Mutating a nanobody against a Pseudomonas NIPSNAP family protein

The target was a NIPSNAP family containing protein from Pseudomonas.

Target sequence: MITCHVRYVIDPYQISAFESYSRQWIEVVTRMGGEHHGYFLPAEGANNIAYCLFSFPSLADYENYRRKAEQDPECVELITQATEQRFIVSYERSFLRPVLE

Starting nanobody (numbered sequentially, not by an antibody scheme): EVQVVESGGGLVQPGGSLRLSCAASGFSDSDTIFFMAWYRQAPGNQHERVAIIYQGGWTKYRDSVKGRFTISRDNAKNTGYLQMNSLKSEDTAVYYCATAIRRGLWPPPVPLYWGQGTQVTVSS

Structure prediction before any mutation:
Amino acid sequence: MITCHVRYVIDPYQISAFESYSRQWIEVVTRMGGEHHGYFLPAEGANNIAYCLFSFPSLADYENYRRKAEQDPECVELITQATEQRFIVSYERSFLRPVLE
Amino acid sequence: EVQVVESGGGLVQPGGSLRLSCAASGFSDSDTIFFMAWYRQAPGNQHERVAIIYQGGWTKYRDSVKGRFTISRDNAKNTGYLQMNSLKSEDTAVYYCATAIRRGLWPPPVPLYWGQGTQVTVSS
Repeated sequence: MITCHVRYVIDPYQISAFESYSRQWIEVVTRMGGEHHGYFLPAEGANNIAYCLFSFPSLADYENYRRKAEQDPECVELITQATEQRFIVSYERSFLRPVLE
Repeated sequence: EVQVVESGGGLVQPGGSLRLSCAASGFSDSDTIFFMAWYRQAPGNQHERVAIIYQGGWTKYRDSVKGRFTISRDNAKNTGYLQMNSLKSEDTAVYYCATAIRRGLWPPPVPLYWGQGTQVTVSS
């Protein structure tokens, strides 16, 4: 089991766009064989930091997911929206060993 | 440095045709063009996407231009084209080419690079 952690710096004037993007991406990861643990949007404190966590059985499964996603019309449209609207300023991605119990 | 340069704008009568070109350069062998798109802006209006072509070759069009405009690309030249037929006065705008360059890992953000724009004027 490998967990992908993403820390986003987002545009605080476009939180609704990021939220819509997040809801759609949760569905995508799930249908592609991942387990999505959710997106976590600003509530208190910083107004422009969000997190996302999802898991695959292995890094090889994560790589297969990426290749499928690059050819998937729904994923391509989500990436296009993020590129056009610029609601994601930057991100940091890490791959972590989960301890869930 | 990535550069995007448009050409092919001009003055044309209603019902006429124009072909816009978009040349992208300044990226490495490991970079890929994720998409090329044409946007337009008339005075007092917001930017609107007119047409988009993806790396895989599929396309999407704004409803108001569907059937009249055709987007294409020549991958060997890193050049995109917008063939505009049956032009109407409402097509008058500055047309901008934008190129999304995917560098390394997916997913977003994918950097988007813009040209300076080319004027298209449709009038009698």

All structures and outcomes described here were computed rather than measured, and real binding may differ.

After Trp106Gly in the binder's CDR3 loop, the first candidate showed a predicted loss in affinity relative to the starting design. The tryptophan had rested against target residues Trp25, Arg66, Ala69, Glu70 and Ile79, with a backbone hydrogen bond to Arg93. Glycine, having no side chain, only grazed Arg66, and the lost packing probably accounted for the decline.

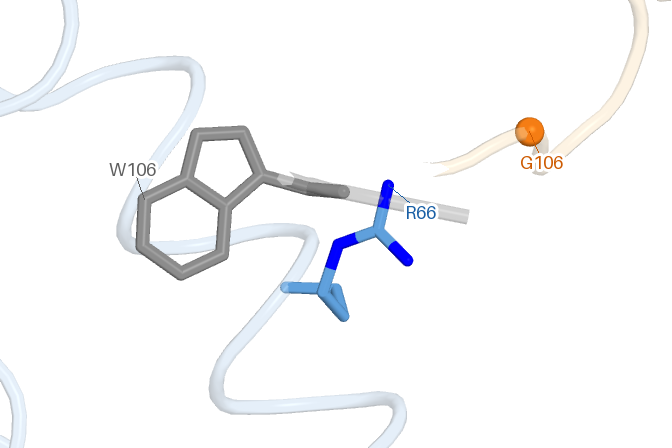
Trp106Gly near target Arg66, with the old binder overlaid on the new pose (old residue gray, new residue orange, target blue). The close-ups each come from a single predicted structure, whose polar contacts are dashed; the description keeps to bonds found in a majority of the models.

The candidate with Trp106Phe was predicted to bind comparably to the starting design, which was retained. Phenylalanine kept contact with the target's Glu70 and Ile79 and hydrogen bonded through its backbone to Arg66. A smaller aromatic ring apparently filled enough of this site, even without reaching the target's Trp25.

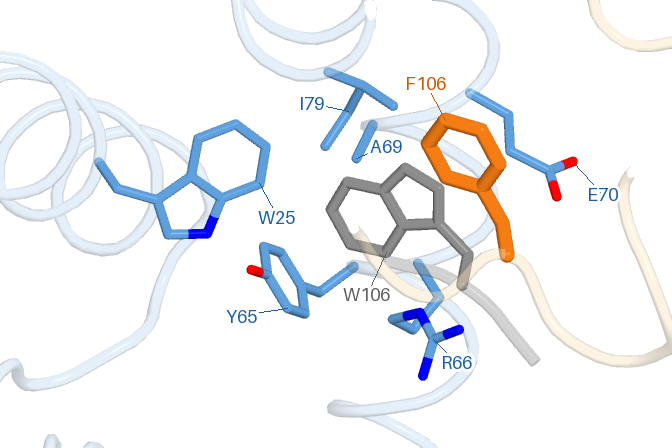
Trp106Phe among target Trp25, Arg66, Ala69, Glu70 and Ile79.

When Phe34Lys and Phe35His were introduced together into CDR1, predicted binding declined sharply. Phe34 had covered the target's Val76 and Ile79, and Phe35 its Thr80 and Thr83, but neither replacement could be placed reliably. Charged or polar side chains may have suited this uncharged helical surface poorly, although the effects of the two mutations could not be separated.

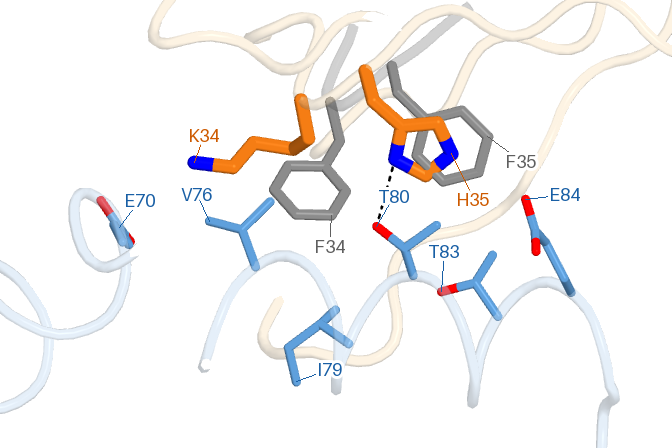
Phe34Lys and Phe35His with target Val76, Ile79, Thr80 and Thr83.

Leu112Tyr in CDR3 amounted to a predicted setback. Leucine had leaned on the target's Thr83, and tyrosine reached both Thr83 and Glu84, while the binder's Tyr54 lost its hydrogen bond to target Thr80. The larger ring may have gained local contact at the expense of the fit elsewhere.

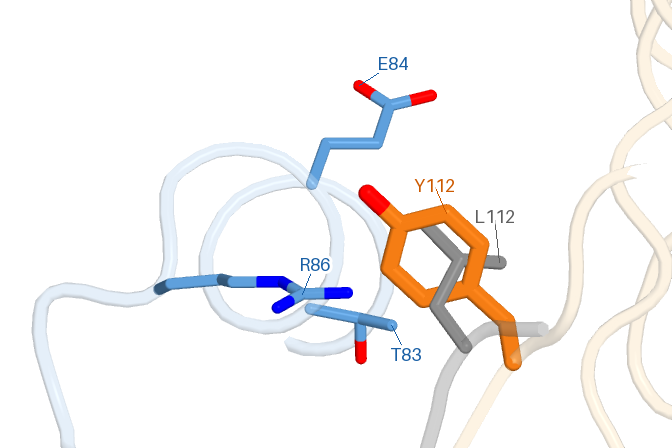
Leu112Tyr beside target Thr83, Glu84 and Arg86.

For Trp58Tyr in CDR2, the computed verdict on binding was favorable. Tryptophan had contacted the target's Val76, whereas tyrosine lay against Pro73, Val76 and Glu77 and hydrogen bonded to Glu77, a partner that the binder's Tyr54 gave up. A ring tipped with a hydroxyl seemed well matched to a nonpolar patch bordered by a carboxylate. This candidate became the best design so far.

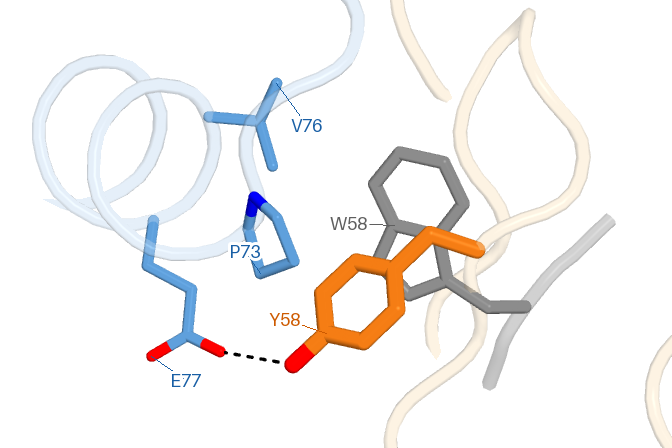
Trp58Tyr with target Pro73, Val76 and Glu77.

After Phe34Tyr, the binder showed a large predicted loss in affinity relative to the best design so far. Phenylalanine had sat against the target's Val76 and Ile79, and the position of the tyrosine was uncertain. Burying a hydroxyl against aliphatic side chains is generally costly, which offered a plausible but unconfirmed explanation.

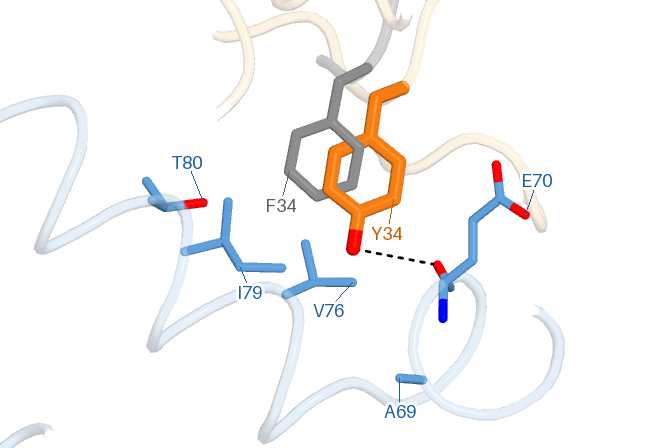
Phe34Tyr near target Glu70, Val76, Ile79 and Thr80.

The candidate with Tyr54Phe in CDR2 and Trp106Pro in CDR3 was modelled as a much weaker binder than the best design so far. Phe54 still met the target's Val76 but lacked the hydroxyl to bond with Thr80. Trp106, which in the parent model rested only on target Arg66, gave way to a proline with a backbone hydrogen bond to that residue. The binder's Tyr58 also lost hold of target Glu77, which paired with binder Arg49, while binder Phe34 reached target Glu70. Either mutation could have driven this rearrangement.

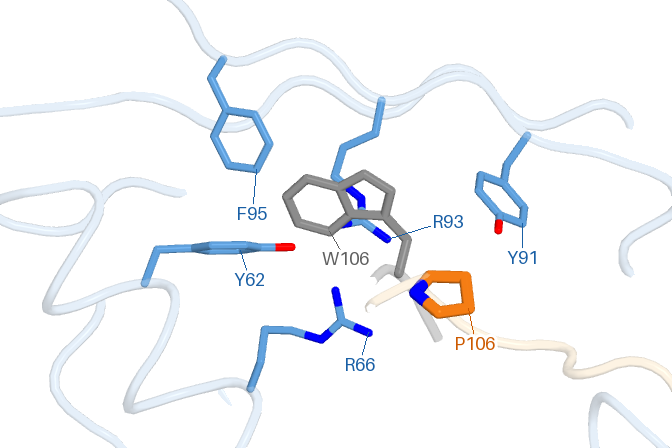
Trp106Pro with target Tyr62, Arg66, Tyr91 and Arg93.

When Leu105Gly was introduced into CDR3, predicted binding held steady, and the mutation was not kept. Leucine had only brushed the target's Arg66, and glycine made similarly faint contact with Arg66 and Tyr91. Unlike its neighbor Trp106, this side chain appeared to contribute little.

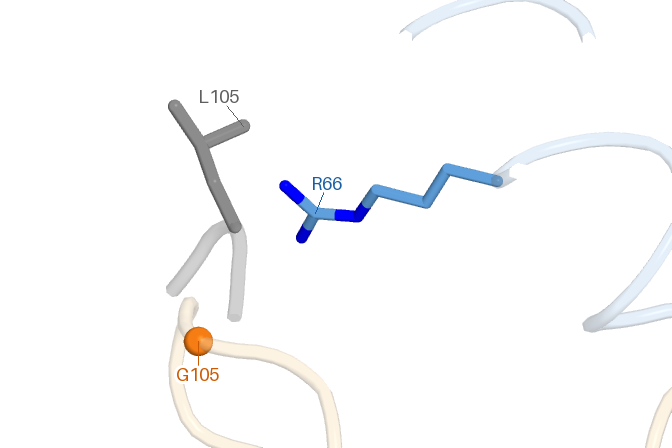
Leu105Gly near target Arg66, with the old binder overlaid on the new pose.

Leu112Tyr, now in the design carrying Tyr58, was a large predicted setback. Tyrosine contacted the target's Thr83 as leucine had, but the binder's framework residue Tyr39 no longer lay against target Glu84. Again the ring seemed to disturb other contacts, though this small change did not fully explain so large a decline.

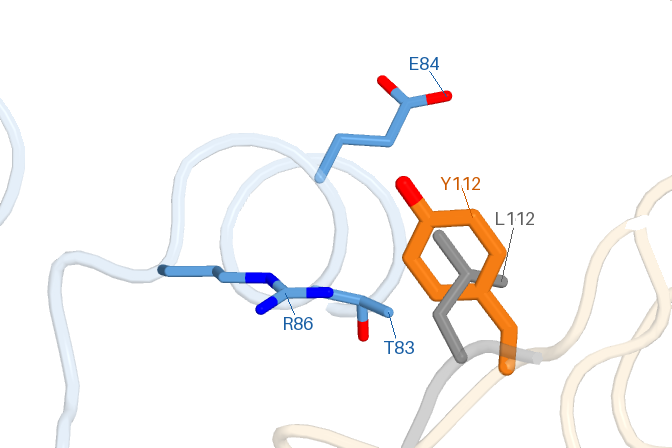
Leu112Tyr with target Thr83, Glu84 and Arg86.

For Pro109Leu in CDR3, the computed verdict was neutral, and proline stayed. Leucine preserved proline's contacts with the target's Ile88 and Tyr91 and added Ser90, while the binder's Pro108 also came against target Tyr91. The position tolerated a larger nonpolar residue without evident benefit.

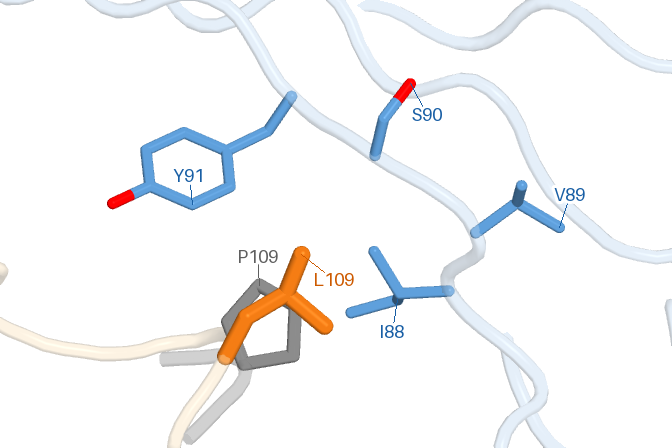
Pro109Leu alongside target Ile88, Val89, Ser90 and Tyr91.

After Tyr54Thr, the binder showed a steep drop in predicted affinity. Threonine still touched the target's Val76 but hydrogen bonded to the backbone of Glu70 instead of to Thr80. The binder's Phe34 moved from target Val76 to Glu70, its Arg49 switched salt bridges from target Glu84 to Glu77, and its Tyr58 lost the hydrogen bond to Glu77. These shifts suggested that the long tyrosine had helped hold the binder in register along the target helix.

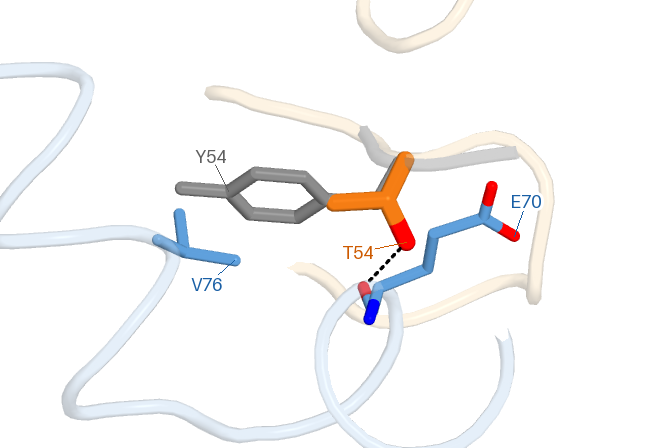
Tyr54Thr near target Glu70 and Val76, with the old binder overlaid on the new pose.

The candidate with Arg102Tyr and Pro108Phe, both in CDR3, was predicted to be comparable to the best design so far and was not carried forward. Tyr102 replaced a salt bridge to the target's Glu70 with a glancing contact. Phe108 kept proline's contact with target Ile79, reached Trp25 and formed a backbone hydrogen bond to Tyr91. A loss at one position may have offset a gain at the other.

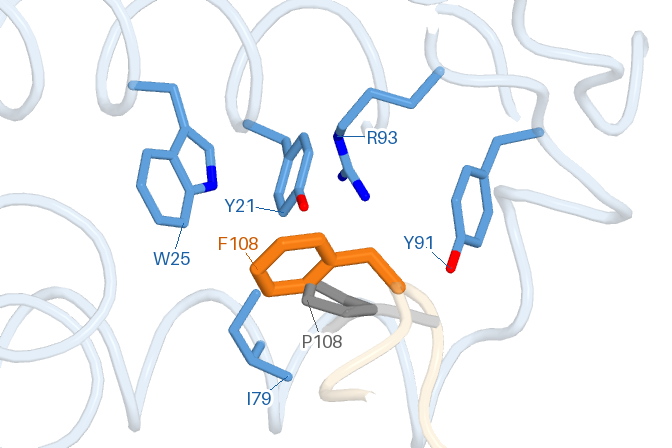
Pro108Phe among target Tyr21, Trp25, Ile79 and Tyr91.

When Arg102Lys and Val110Leu were introduced into CDR3, predicted binding improved. Lysine preserved the salt bridge to the target's Glu70 and also settled against that residue. Valine had only skimmed target Ile79 and Thr83, whereas Leu110 made a backbone hydrogen bond to Thr83, perhaps because the loop sat closer. Neither mutation was tested alone, and both joined Tyr58 in the best design so far.

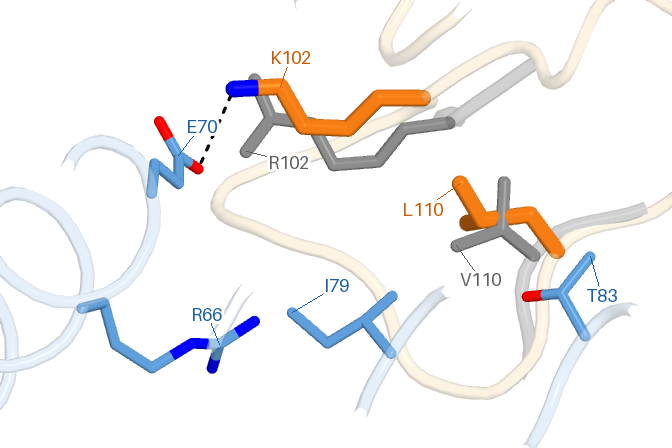
Arg102Lys and Val110Leu with target Arg66, Glu70, Ile79 and Thr83.

Phe34Tyr, repeated in this new background, was a predicted setback. This time tyrosine occupied the same site as phenylalanine, against the target's Val76 and Ile79. The contacts alone did not explain the decline, but it again fitted a penalty for placing a hydroxyl on a nonpolar surface.

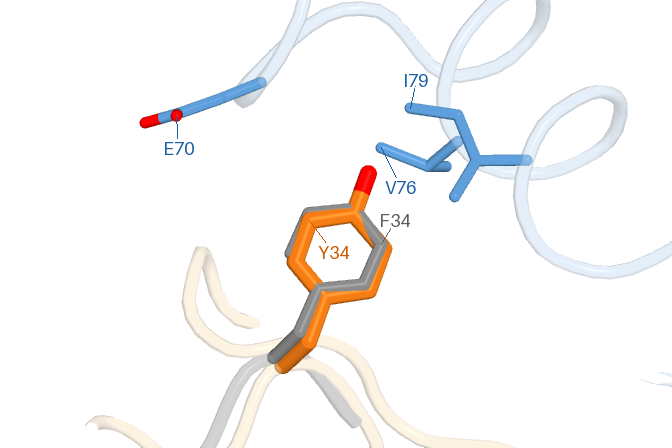
Phe34Tyr beside target Glu70, Val76 and Ile79.

For Trp106Arg, the computed verdict was unfavorable. Tryptophan had nestled among the target's Trp25, Arg66, Glu70 and Ile79, with a backbone hydrogen bond to Arg66, while arginine made only marginal contact with Arg66 and Tyr91. A flexible, positively charged side chain was probably a poor substitute for a broad ring, especially beside a target arginine.

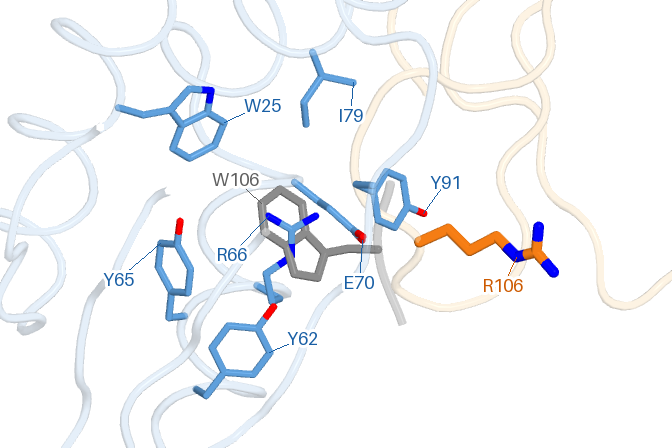
Trp106Arg with target Trp25, Arg66, Glu70, Ile79 and Tyr91.

After Pro107Tyr in CDR3, the binder showed a predicted gain in affinity. Proline had scarcely reached the target's Arg66, but tyrosine lay against Arg66, Tyr91 and Arg93 and hydrogen bonded to Tyr62. The binder's Gln55 gained a hydrogen bond to target Glu70, although its Trp106 lost the backbone bond to Arg66. Aromatic rings pack well against arginines and other rings, so tyrosine probably exploited a surface that proline had left open. The mutation was added to the best design so far.

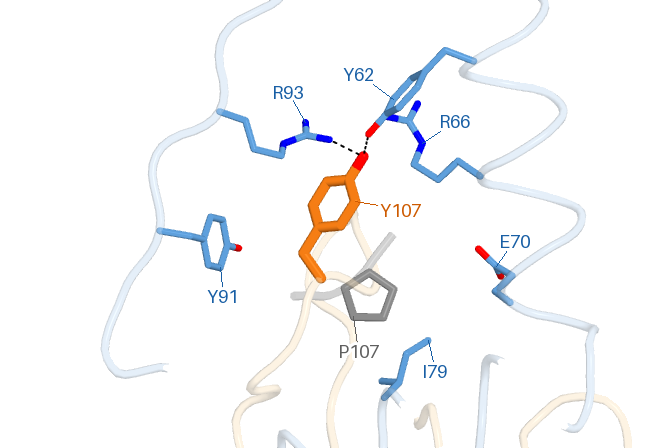
Pro107Tyr among target Tyr62, Arg66, Tyr91 and Arg93.

The candidate with Tyr54Trp and Pro108Tyr was predicted to bind far more weakly than the best design so far. Trp54 kept the contact with target Val76 and the hydrogen bond to Thr80, and added packing against Glu77 and Thr80 and a bond to the Val76 backbone. Tyr108 retained target Ile79 but lost Ala82. Elsewhere, the binder's Ile52, Gln55 and Leu105 lost their respective interactions with target Thr80, Glu70 and Arg66. The added bulk may have displaced these residues, outweighing the local gains.

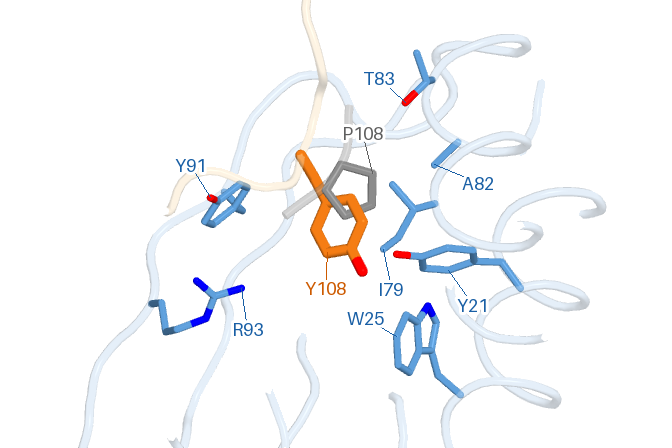
Pro108Tyr with target Tyr21, Trp25, Ile79, Ala82 and Thr83.

When Leu112Lys was introduced, predicted binding declined. Lysine still met the target's Thr83, but the binder's Ile52, Gln55 and Trp106 lost interactions with target Thr80, Glu70 and Trp25, respectively, although Trp106 regained its backbone bond to Arg66. As with tyrosine here, a longer and more polar side chain seemed to unsettle the wider interface.

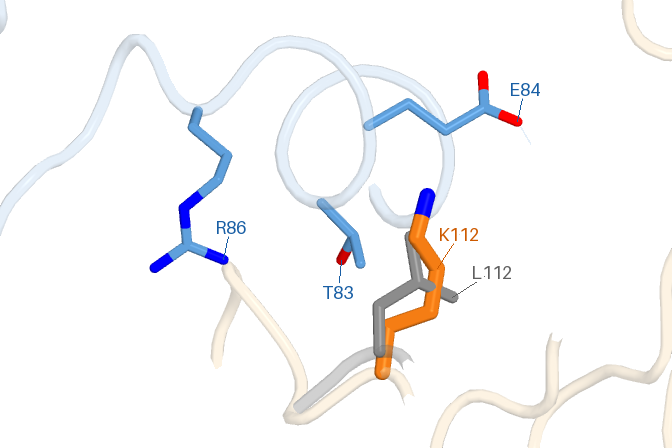
Leu112Lys beside target Thr83, Glu84 and Arg86.

Pro108Tyr on its own was a predicted setback. Tyrosine kept contact with the target's Ile79, exchanged Ala82 for Arg66 and made a backbone hydrogen bond to Tyr91. Meanwhile the binder's Gln55, Leu105 and Trp106 lost interactions with target Glu70, Arg66 and Trp25, respectively. Because phenylalanine had been tolerated here alongside Arg102Tyr, size alone was an unlikely cause, and the hydroxyl or crowding beside Tyr107 may have mattered. The milder decline than with the double mutation implied that Tyr54Trp had carried its own cost.

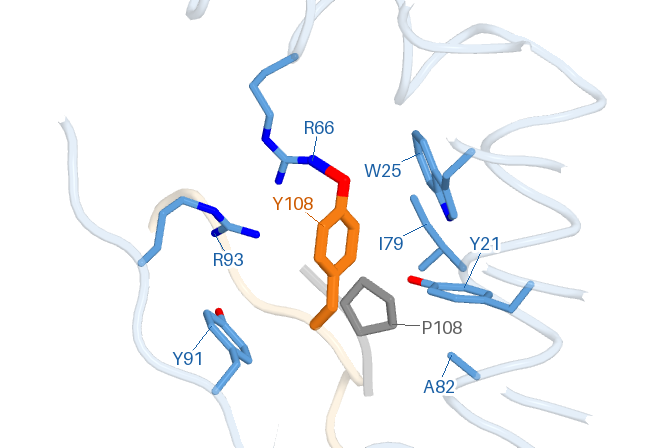
Pro108Tyr with target Trp25, Arg66, Ile79, Ala82 and Tyr91.

The best design overall combined Trp58Tyr, Arg102Lys, Pro107Tyr and Val110Leu. It was predicted to bind far better than the starting nanobody, and its interface was modelled with confidence.

Final sequence: EVQVVESGGGLVQPGGSLRLSCAASGFSDSDTIFFMAWYRQAPGNQHERVAIIYQGGYTKYRDSVKGRFTISRDNAKNTGYLQMNSLKSEDTAVYYCATAIKRGLWYPPLPLYWGQGTQVTVSS

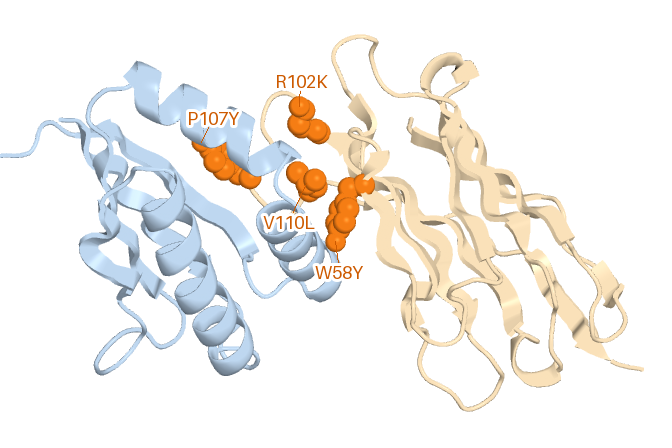
The final complex, with the target pale blue, the binder pale orange and the mutated side chains as orange spheres.

The predictions favored a binder that laid aromatic rings along the target's helical surface from Pro73 to Glu84. Binder Phe34 covered the nonpolar Val76 and Ile79, with Phe35 alongside on Thr80, while binder Tyr54 and Tyr58 offered hydroxyls to Thr80 and Glu77. Around these rings, the binder's Arg49, Lys60 and Lys102 paired with the target's Glu84, Glu77 and Glu70. In CDR3, the models favored an aromatic residue at 106, tyrosine at 107 facing the target's Tyr62, Arg66, Tyr91 and Arg93, and leucine at 112. Leu110 was favored in combination with Lys102, and positions 105 and 109 tolerated the changes tried.

The predictions argued against polar groups at binder position 34, threonine or tryptophan at 54, glycine or arginine at 106, tyrosine at 108, and tyrosine or lysine at 112. Extra contacts at a mutated residue were not enough, since several candidates that gained them lost others across the interface and fell in predicted affinity.